# Substitutions in a nanobody against a bacterial ribosome-associated protein

The target was a bacterial ribosome-associated protein, or possibly one domain of it. The site spanned helix, strand and loop residues and mixed hydrophobic side chains with acidic ones.

Target sequence: MREFKLSTEHIELVKLLKLLRIAQTGGHAKIIVEDGEVIRNGEPEFRKRAKLVKGDVLEIMGETIKIV

Starting nanobody (VHH): EVQLVESGGGVVQPGRSLRLSCAASGFTLSRYRMHWVRQAPGKGLEWIGNIFLSGRTKYNPSLKSLVTISRDDSTNTLYLQMNSLRAEDTAIYYCARQSPYSFGRSSDIGGIDYWGKGTLVTVSS

Folding the sequences together gives this model.
């Protein structure tokens, strides 16, 4: 499990994917989200600008990321 | 140990339907993008389609009307339903797992880290 420490109240999903280098560009991040590759708190997340907060747990391609 | 074991292949008549299974062990199937790929005698690999973590699917446009990919998370099993089979569908059929470090396009099989041993489907007229 990777942890991502939130320095603000929230982060947008596509921005997180870029920061973690899971996506190379905003367009790449959009495709990942729209294809249904992200599970947030046990449910598919299709909103590229979903606001992630402390406590969110993401699953993507065999990795688990907790927002702390 | 990651393993993928295909089954359900065999000889079928043209026009019939066939359901292939892929039993996965050593990992949770629903945490990965999973693919079906086939190889006809004397031909290269042909991507059939994939299923994403969400359960959404994407297919090779030339096969879209003939195939359906699904999975059963409770049994950790991937399925390929094939309808209206033709002689040209004769091939070895593989299930395959997308590497977690490869985020290529759905049809890009270069990012696969584990392949099954394959199951032979022969459609004889």
């Amino acid at each position: 499990m990777r942890e991502f420490k939130l320095s603000t109240e929230h982060i947008e999903l596509v921005k997180l994917l870029k920061l973690l280098r899971i996506a190379q560009t905003g367009g790449h991040a959009k495709i990942i989200v729209e294809d249904g590759e992200v599970i947030r708190n046990g449910e598919p997340e299709f909103r590229k600008r979903a606001k992630l907060v402390k406590g969110d747990v993401l699953e993507i391609m065999g990795e688990t990321i907790k927002i702390v | 140990e990651v393993q993928l074991v295909e089954s359900g292949g065999g000889v079928v008549q043209p026009g019939r339907s066939l359901r292939l299974s892929c039993a996965a062990s050593g990992f949770t199937l629903s945490r990965y993008r999973m693919h079906w790929v086939r190889q006809a005698p004397g031909k290269g690999l042909e991507w059939i389609g994939n299923i994403f973590l969400s359960g959404r699917t994407k297919y090779n446009p030339s096969l879209k009307s003939l195939v359906t990919i699904s999975r059963d998370d409770s049994t950790n099993t991937l399925y390929l339903q094939m309808n209206s089979l033709r002689a040209e569908d004769t091939a070895i059929y593989y299930c395959a797992r997308q590497s977690p470090y490869s985020f290529g396009r759905s049809s890009d099989i270069g990012g696969i880290d584990y392949w099954g041993k394959g199951t032979l489907v022969t459609v004889s007229s």

All structures and effects on binding described here came from computational prediction, not from experiment. Numbering is sequential along each chain and follows no antibody scheme.

In the starting model, the binder's CDR1 met target E37, E59, G62 and T64. CDR2 lay along target E34 to I39 and reached P44, F46, I60 and M61, while CDR3 touched target I22, H28 and M61. Each design was built on and compared with the best so far, called the working design.

## L53D and F103L

Combining L53D in CDR2 with F103L in CDR3 gave a poorer predicted binder. L53 had rested against target E37, I39, I60 and M61, and F103 against I22 and M61. The variant could not be placed reliably. Aspartate plausibly suited this hydrophobic, acidic patch badly, although neither substitution was isolated.

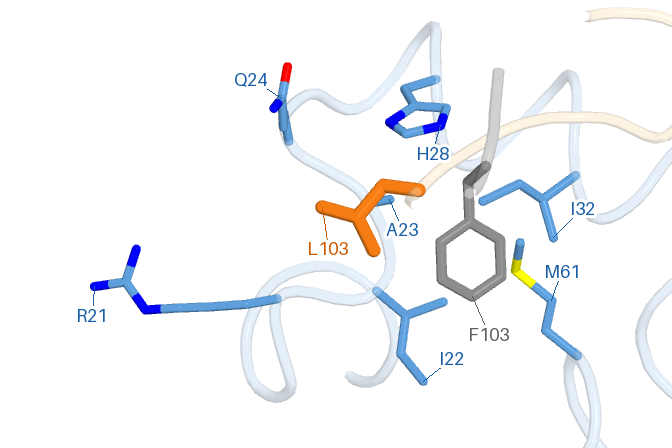
F103L near target I22, H28 and M61, with the old side chain gray, the new one orange and target residues blue. These views use one predicted model apiece and draw its polar contacts as dashes; only those that persist from model to model count as bonds in the text.

## R33K and L53V

R33K in CDR1, together with L53V, was inferior by the score. R33 had formed a salt bridge with target E37, which L53 also touched. Both substitutions preserved chemical character but shortened the side chain, so reach may have mattered; no dependable complex was available to confirm this.

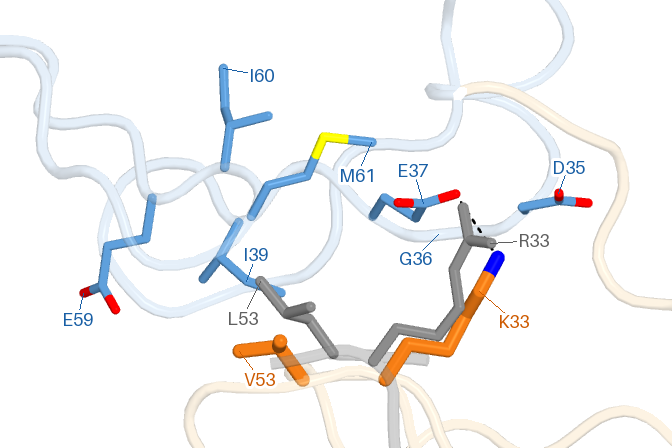
L53V and R33K beside target E37, I39, I60 and M61.

## R31K and P100Y

R31K in CDR1 and P100Y in CDR3 were expected to enhance affinity greatly, and both entered the working design. K31 kept the backbone hydrogen bond with target G62 but lost arginine's salt bridge to E59 and hydrogen bond to T64. Y100 only grazed target M61, against which proline had packed.

Elsewhere, binder Y32 gained contact with target M61, R33 packed against target E37, and the L53 backbone hydrogen-bonded to that glutamate, while binder F103 left target I22. Replacing proline may have let the loops settle differently, since the substituted residues' own contacts did not explain the gain.

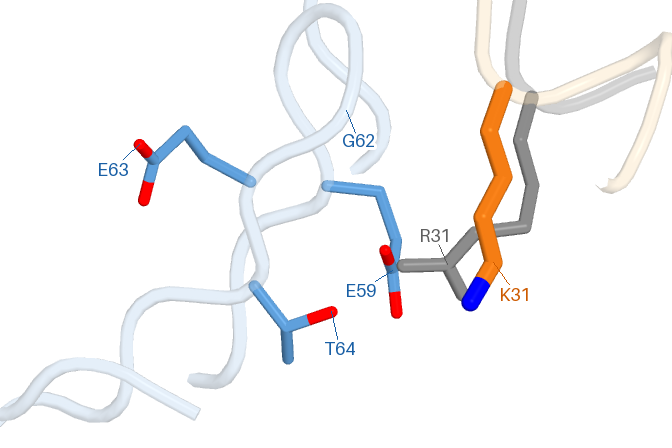
R31K with target E59, G62, E63 and T64.

## S54D and Y100L

A much poorer predicted binder resulted from S54D and Y100L. In CDR2, S54 had hydrogen-bonded to the backbone of target G36 and nestled against P44, whereas Y100 made little contact. The new pose was uncertain, but a larger, charged residue may have fitted poorly in serine's place.

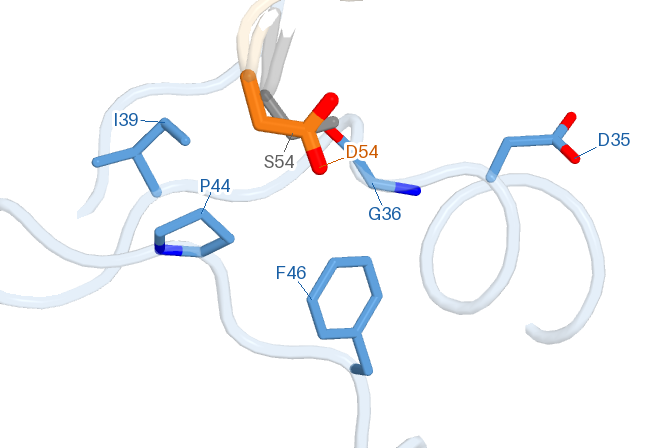
S54D, superimposed on the earlier pose, near target G36, P44 and F46.

## S99K and G104K

The CDR3 pair S99K and G104K was far inferior by the score. Position 99 still only brushed target M61, and position 104 still lacked a stable contact. However, binder Y32 lost its packing with target M61, as did binder L53 with target I60, suggesting that the lysines disturbed the interface indirectly.

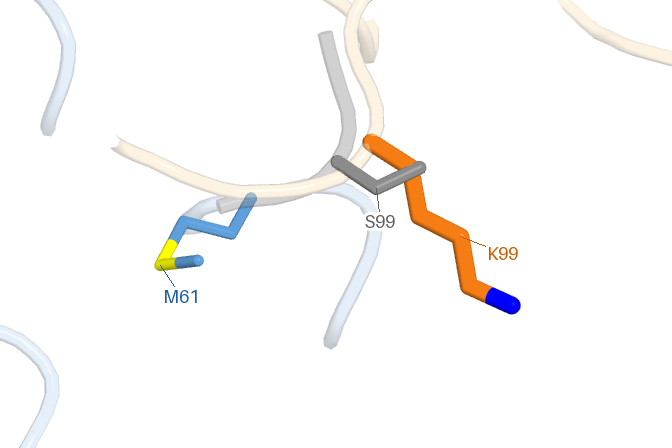
S99K beside target M61.

## K31Q and F103H

Together, K31Q and F103H were expected to reduce affinity sharply. K31 had bonded to target G62 through its backbone, and F103 now lay against target Q24. Glutamine could in principle retain that bond, and without a trustworthy pose the loss remained unexplained.

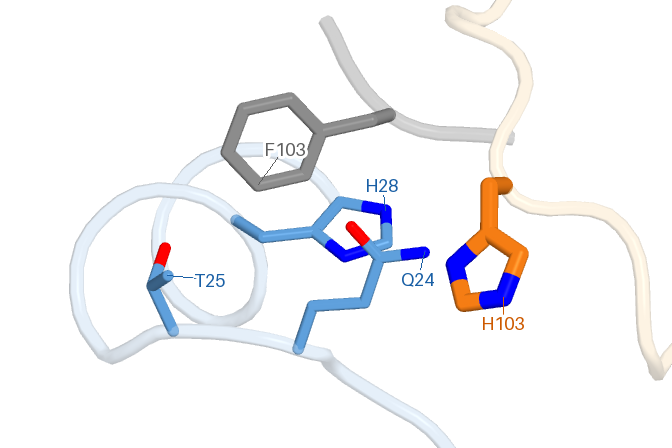
F103H, overlaid on the earlier pose, with target Q24, T25 and H28.

## K31R and F103G

K31R with F103G produced a better predicted binder, which became the working design. The restored arginine kept the backbone bond to target G62 and regained its hydrogen bond to T64. G103 merely skimmed target Q24 and H28, and binder Y32 lost contact with target M61. Either arginine's reach or glycine's flexibility could have been responsible.

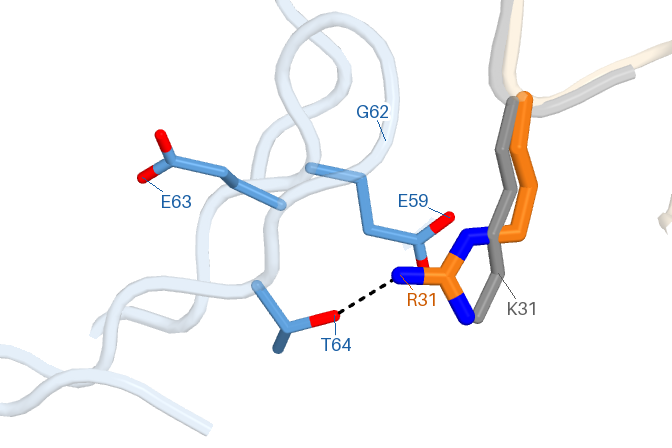
K31R among target E59, G62, E63 and T64.

## R56A and Y101M

The design bearing R56A in CDR2 and Y101M in CDR3 was greatly inferior by the score. R56 had hydrogen-bonded to the backbone of target E34 and leaned on F46. Y101 had occupied a pocket of target I22, H28, I32, E37, I60 and M61, hydrogen-bonding to E37. No reliable pose emerged, perhaps because both anchors were removed at once.

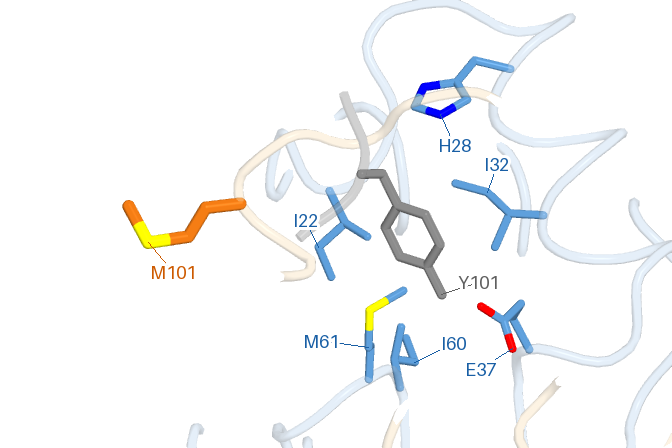
Y101M, placed on the earlier pose, amid target I22, H28, I32, E37, I60 and M61.

## Y32F and L53T

Y32F in CDR1 and L53T were expected to reduce affinity substantially. F32 retained contact with target G62 and added M61. T53 made new hydrogen bonds to the backbone of target G36 and E37 but gave up leucine's packing against I39, I60 and M61. The added polar contacts apparently could not repay the lost hydrophobic burial.

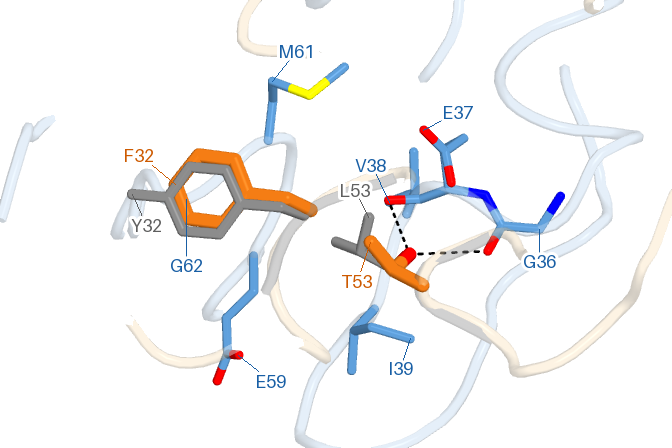
L53T and Y32F with target G36, E37, I39, M61 and G62.

## F52Y and Y101F

Pairing F52Y in CDR2 with Y101F yielded a far poorer predicted binder. Y52 stayed against target D35 and E37 and added a hydrogen bond to D35. F101 remained in the pocket but lost target H28 and the hydrogen bond to E37. Binder R33's packing and L53's backbone bond to target E37 also disappeared, as did the salt bridge from binder K58 to target D35. The Y101 hydroxyl may have organized this network, though F52Y could also have disrupted it.

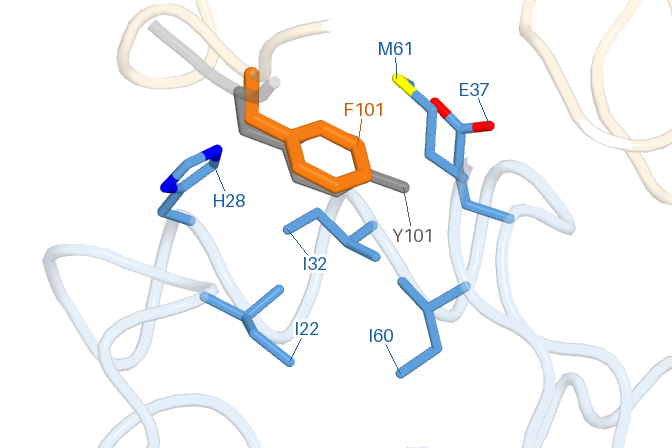
Y101F surrounded by target I22, H28, I32, E37, I60 and M61.

## Y100D and Y101R

By the score, Y100D with Y101R was far inferior. The substitutions put charges at a peripheral position and in the pocket that Y101 had filled. The binding mode was unresolved, but the target's isoleucines and methionine probably accommodated arginine poorly, despite nearby E37.

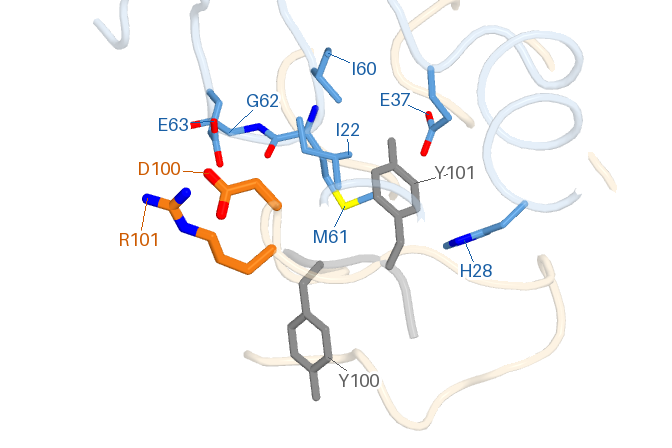
Y101R and Y100D, laid over the earlier pose, near target I22, H28, E37 and M61.

## Y100M and Y101W

A large reduction in affinity was expected from Y100M and Y101W. Y100 had scarcely met target M61, so the pocket residue Y101 seemed the likelier cause. Tryptophan is aromatic but bulkier and lacks the hydroxyl that bonded to target E37; the model offered no firm placement for this variant.

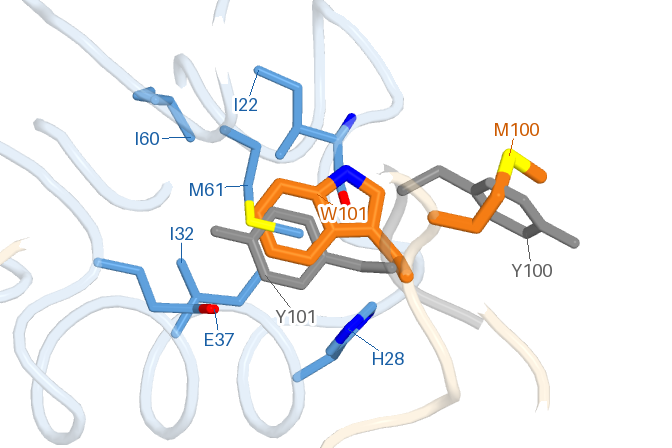
Y101W and Y100M with target I22, H28, I32, E37, I60 and M61.

## Y100F and G103A

Y100F and G103A left predicted affinity essentially unchanged, and the working design was retained. Like their predecessors, F100 hardly touched target M61 and A103 hardly touched target Q24. The hydroxyl at position 100 thus appeared dispensable, and a methyl group at 103 tolerable.

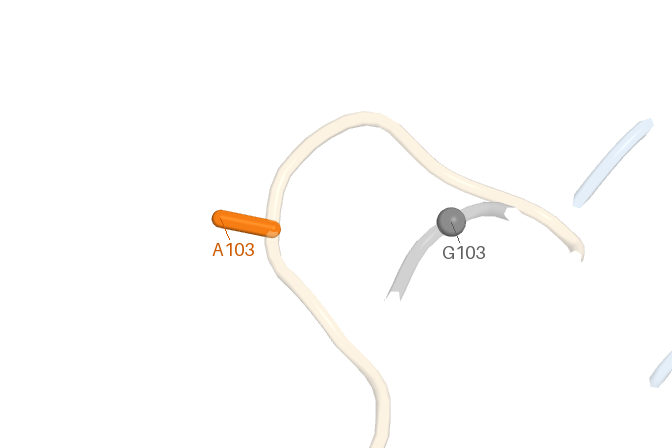
G103A, with the old binder laid onto the new pose and no target residue close enough to draw.

## S54D and Y101F

S54D combined with Y101F made a much poorer predicted binder. The pair removed the hydroxyls of residues that had hydrogen-bonded to target G36 and E37, respectively, and no convincing complex formed in the model. Each had already fared badly with another partner, which implicated both without separating them.

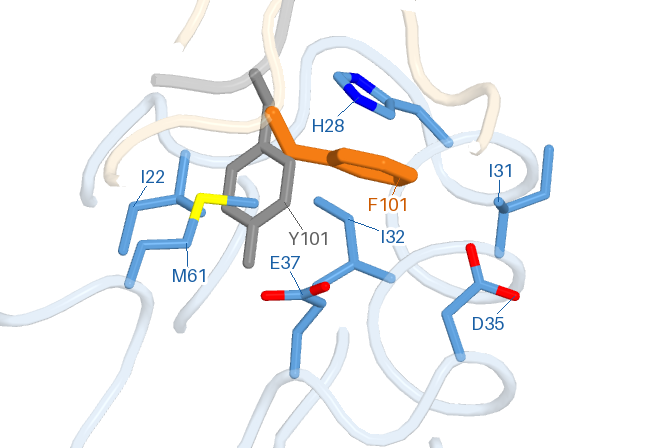
Y101F near target I22, H28, I32, D35, E37 and M61.

## Y100P and G103S

Introducing Y100P and G103S was expected to reduce affinity severely. Neither outgoing residue had more than a glancing contact, and the new pose was uncertain, so contacts gave no explanation. The result was consistent with proline at 100 constraining CDR3 unfavorably.

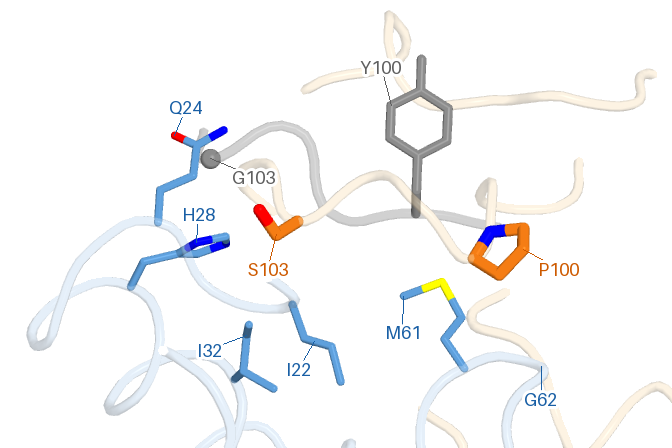
G103S and Y100P, superimposed on the earlier pose, beside target Q24, H28 and M61.

## L53V and G103Q

The design with L53V and G103Q was inferior by the score. V53 held on to target E37 and I39 but no longer reached I60 or M61. Q103 packed against and hydrogen-bonded to target Q24, and binder R31 gained contacts with target E59 and G62. Meanwhile, binder K58 and Q98 lost target D35 and M61, respectively. Gains at the rim apparently failed to offset these losses.

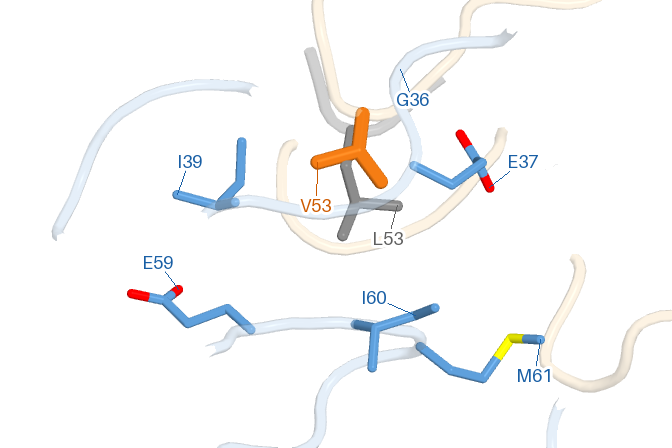
L53V against target E37, I39, I60 and M61.

## L53G and G103F

L53G and G103F gave a far poorer predicted binder. Glycine removed the side chain that had spanned target E37, I39, I60 and M61, and the variant could not be positioned with confidence. Because earlier working designs had tolerated F103, losing leucine was the more probable cause.

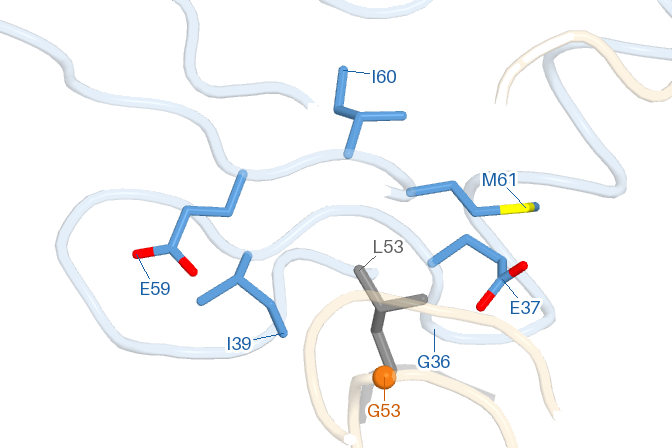
L53G, overlaid on the earlier pose, with target E37, I39, I60 and M61.

## The final design: P100Y and F103G

The best design overall came from the K31R and F103G step. With position 31 restored, it differed from the start only by P100Y and F103G. It was a far better predicted binder than the starting nanobody, with an interface modelled at moderate confidence.

Final sequence: EVQLVESGGGVVQPGRSLRLSCAASGFTLSRYRMHWVRQAPGKGLEWIGNIFLSGRTKYNPSLKSLVTISRDDSTNTLYLQMNSLRAEDTAIYYCARQSYYSGGRSSDIGGIDYWGKGTLVTVSS

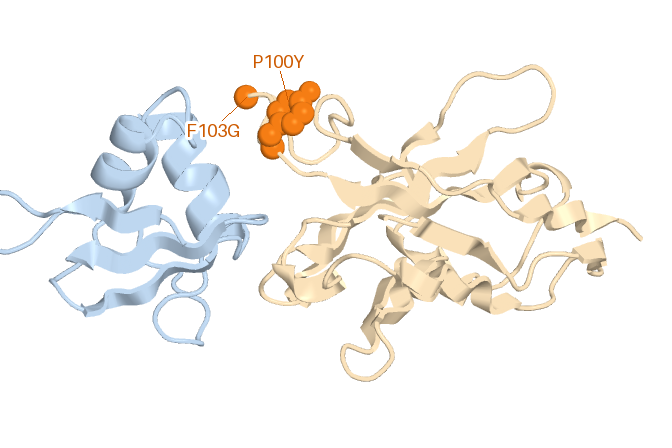
The final complex, with the target pale blue, the binder pale orange and side chains differing from the start as orange spheres.

The predictions favored a binder centered on target E37 and the hydrophobic surface around M61, although paired substitutions made each positional preference an inference. Binder position 101 called for tyrosine, combining a pocket-filling ring with a hydrogen bond to E37, and position 53 for leucine, long enough to reach target I60 and M61. A small serine at 54 suited the target backbone at G36. Arginines at 31, 33 and 56 and lysine at 58 supplied hydrogen bonds or salt bridges, while binder Y32, F52 and Q98 added packing.

In CDR3, the predictions preferred an aromatic residue at 100 and glycine or alanine at 103, though neither position made much contact. They disfavored shorter or polar residues at 53, aspartate at 54, proline at 100, paired lysines at 99 and 104, and every replacement tried for Y101. Extra hydrogen bonds did not rescue designs that had lost central contacts.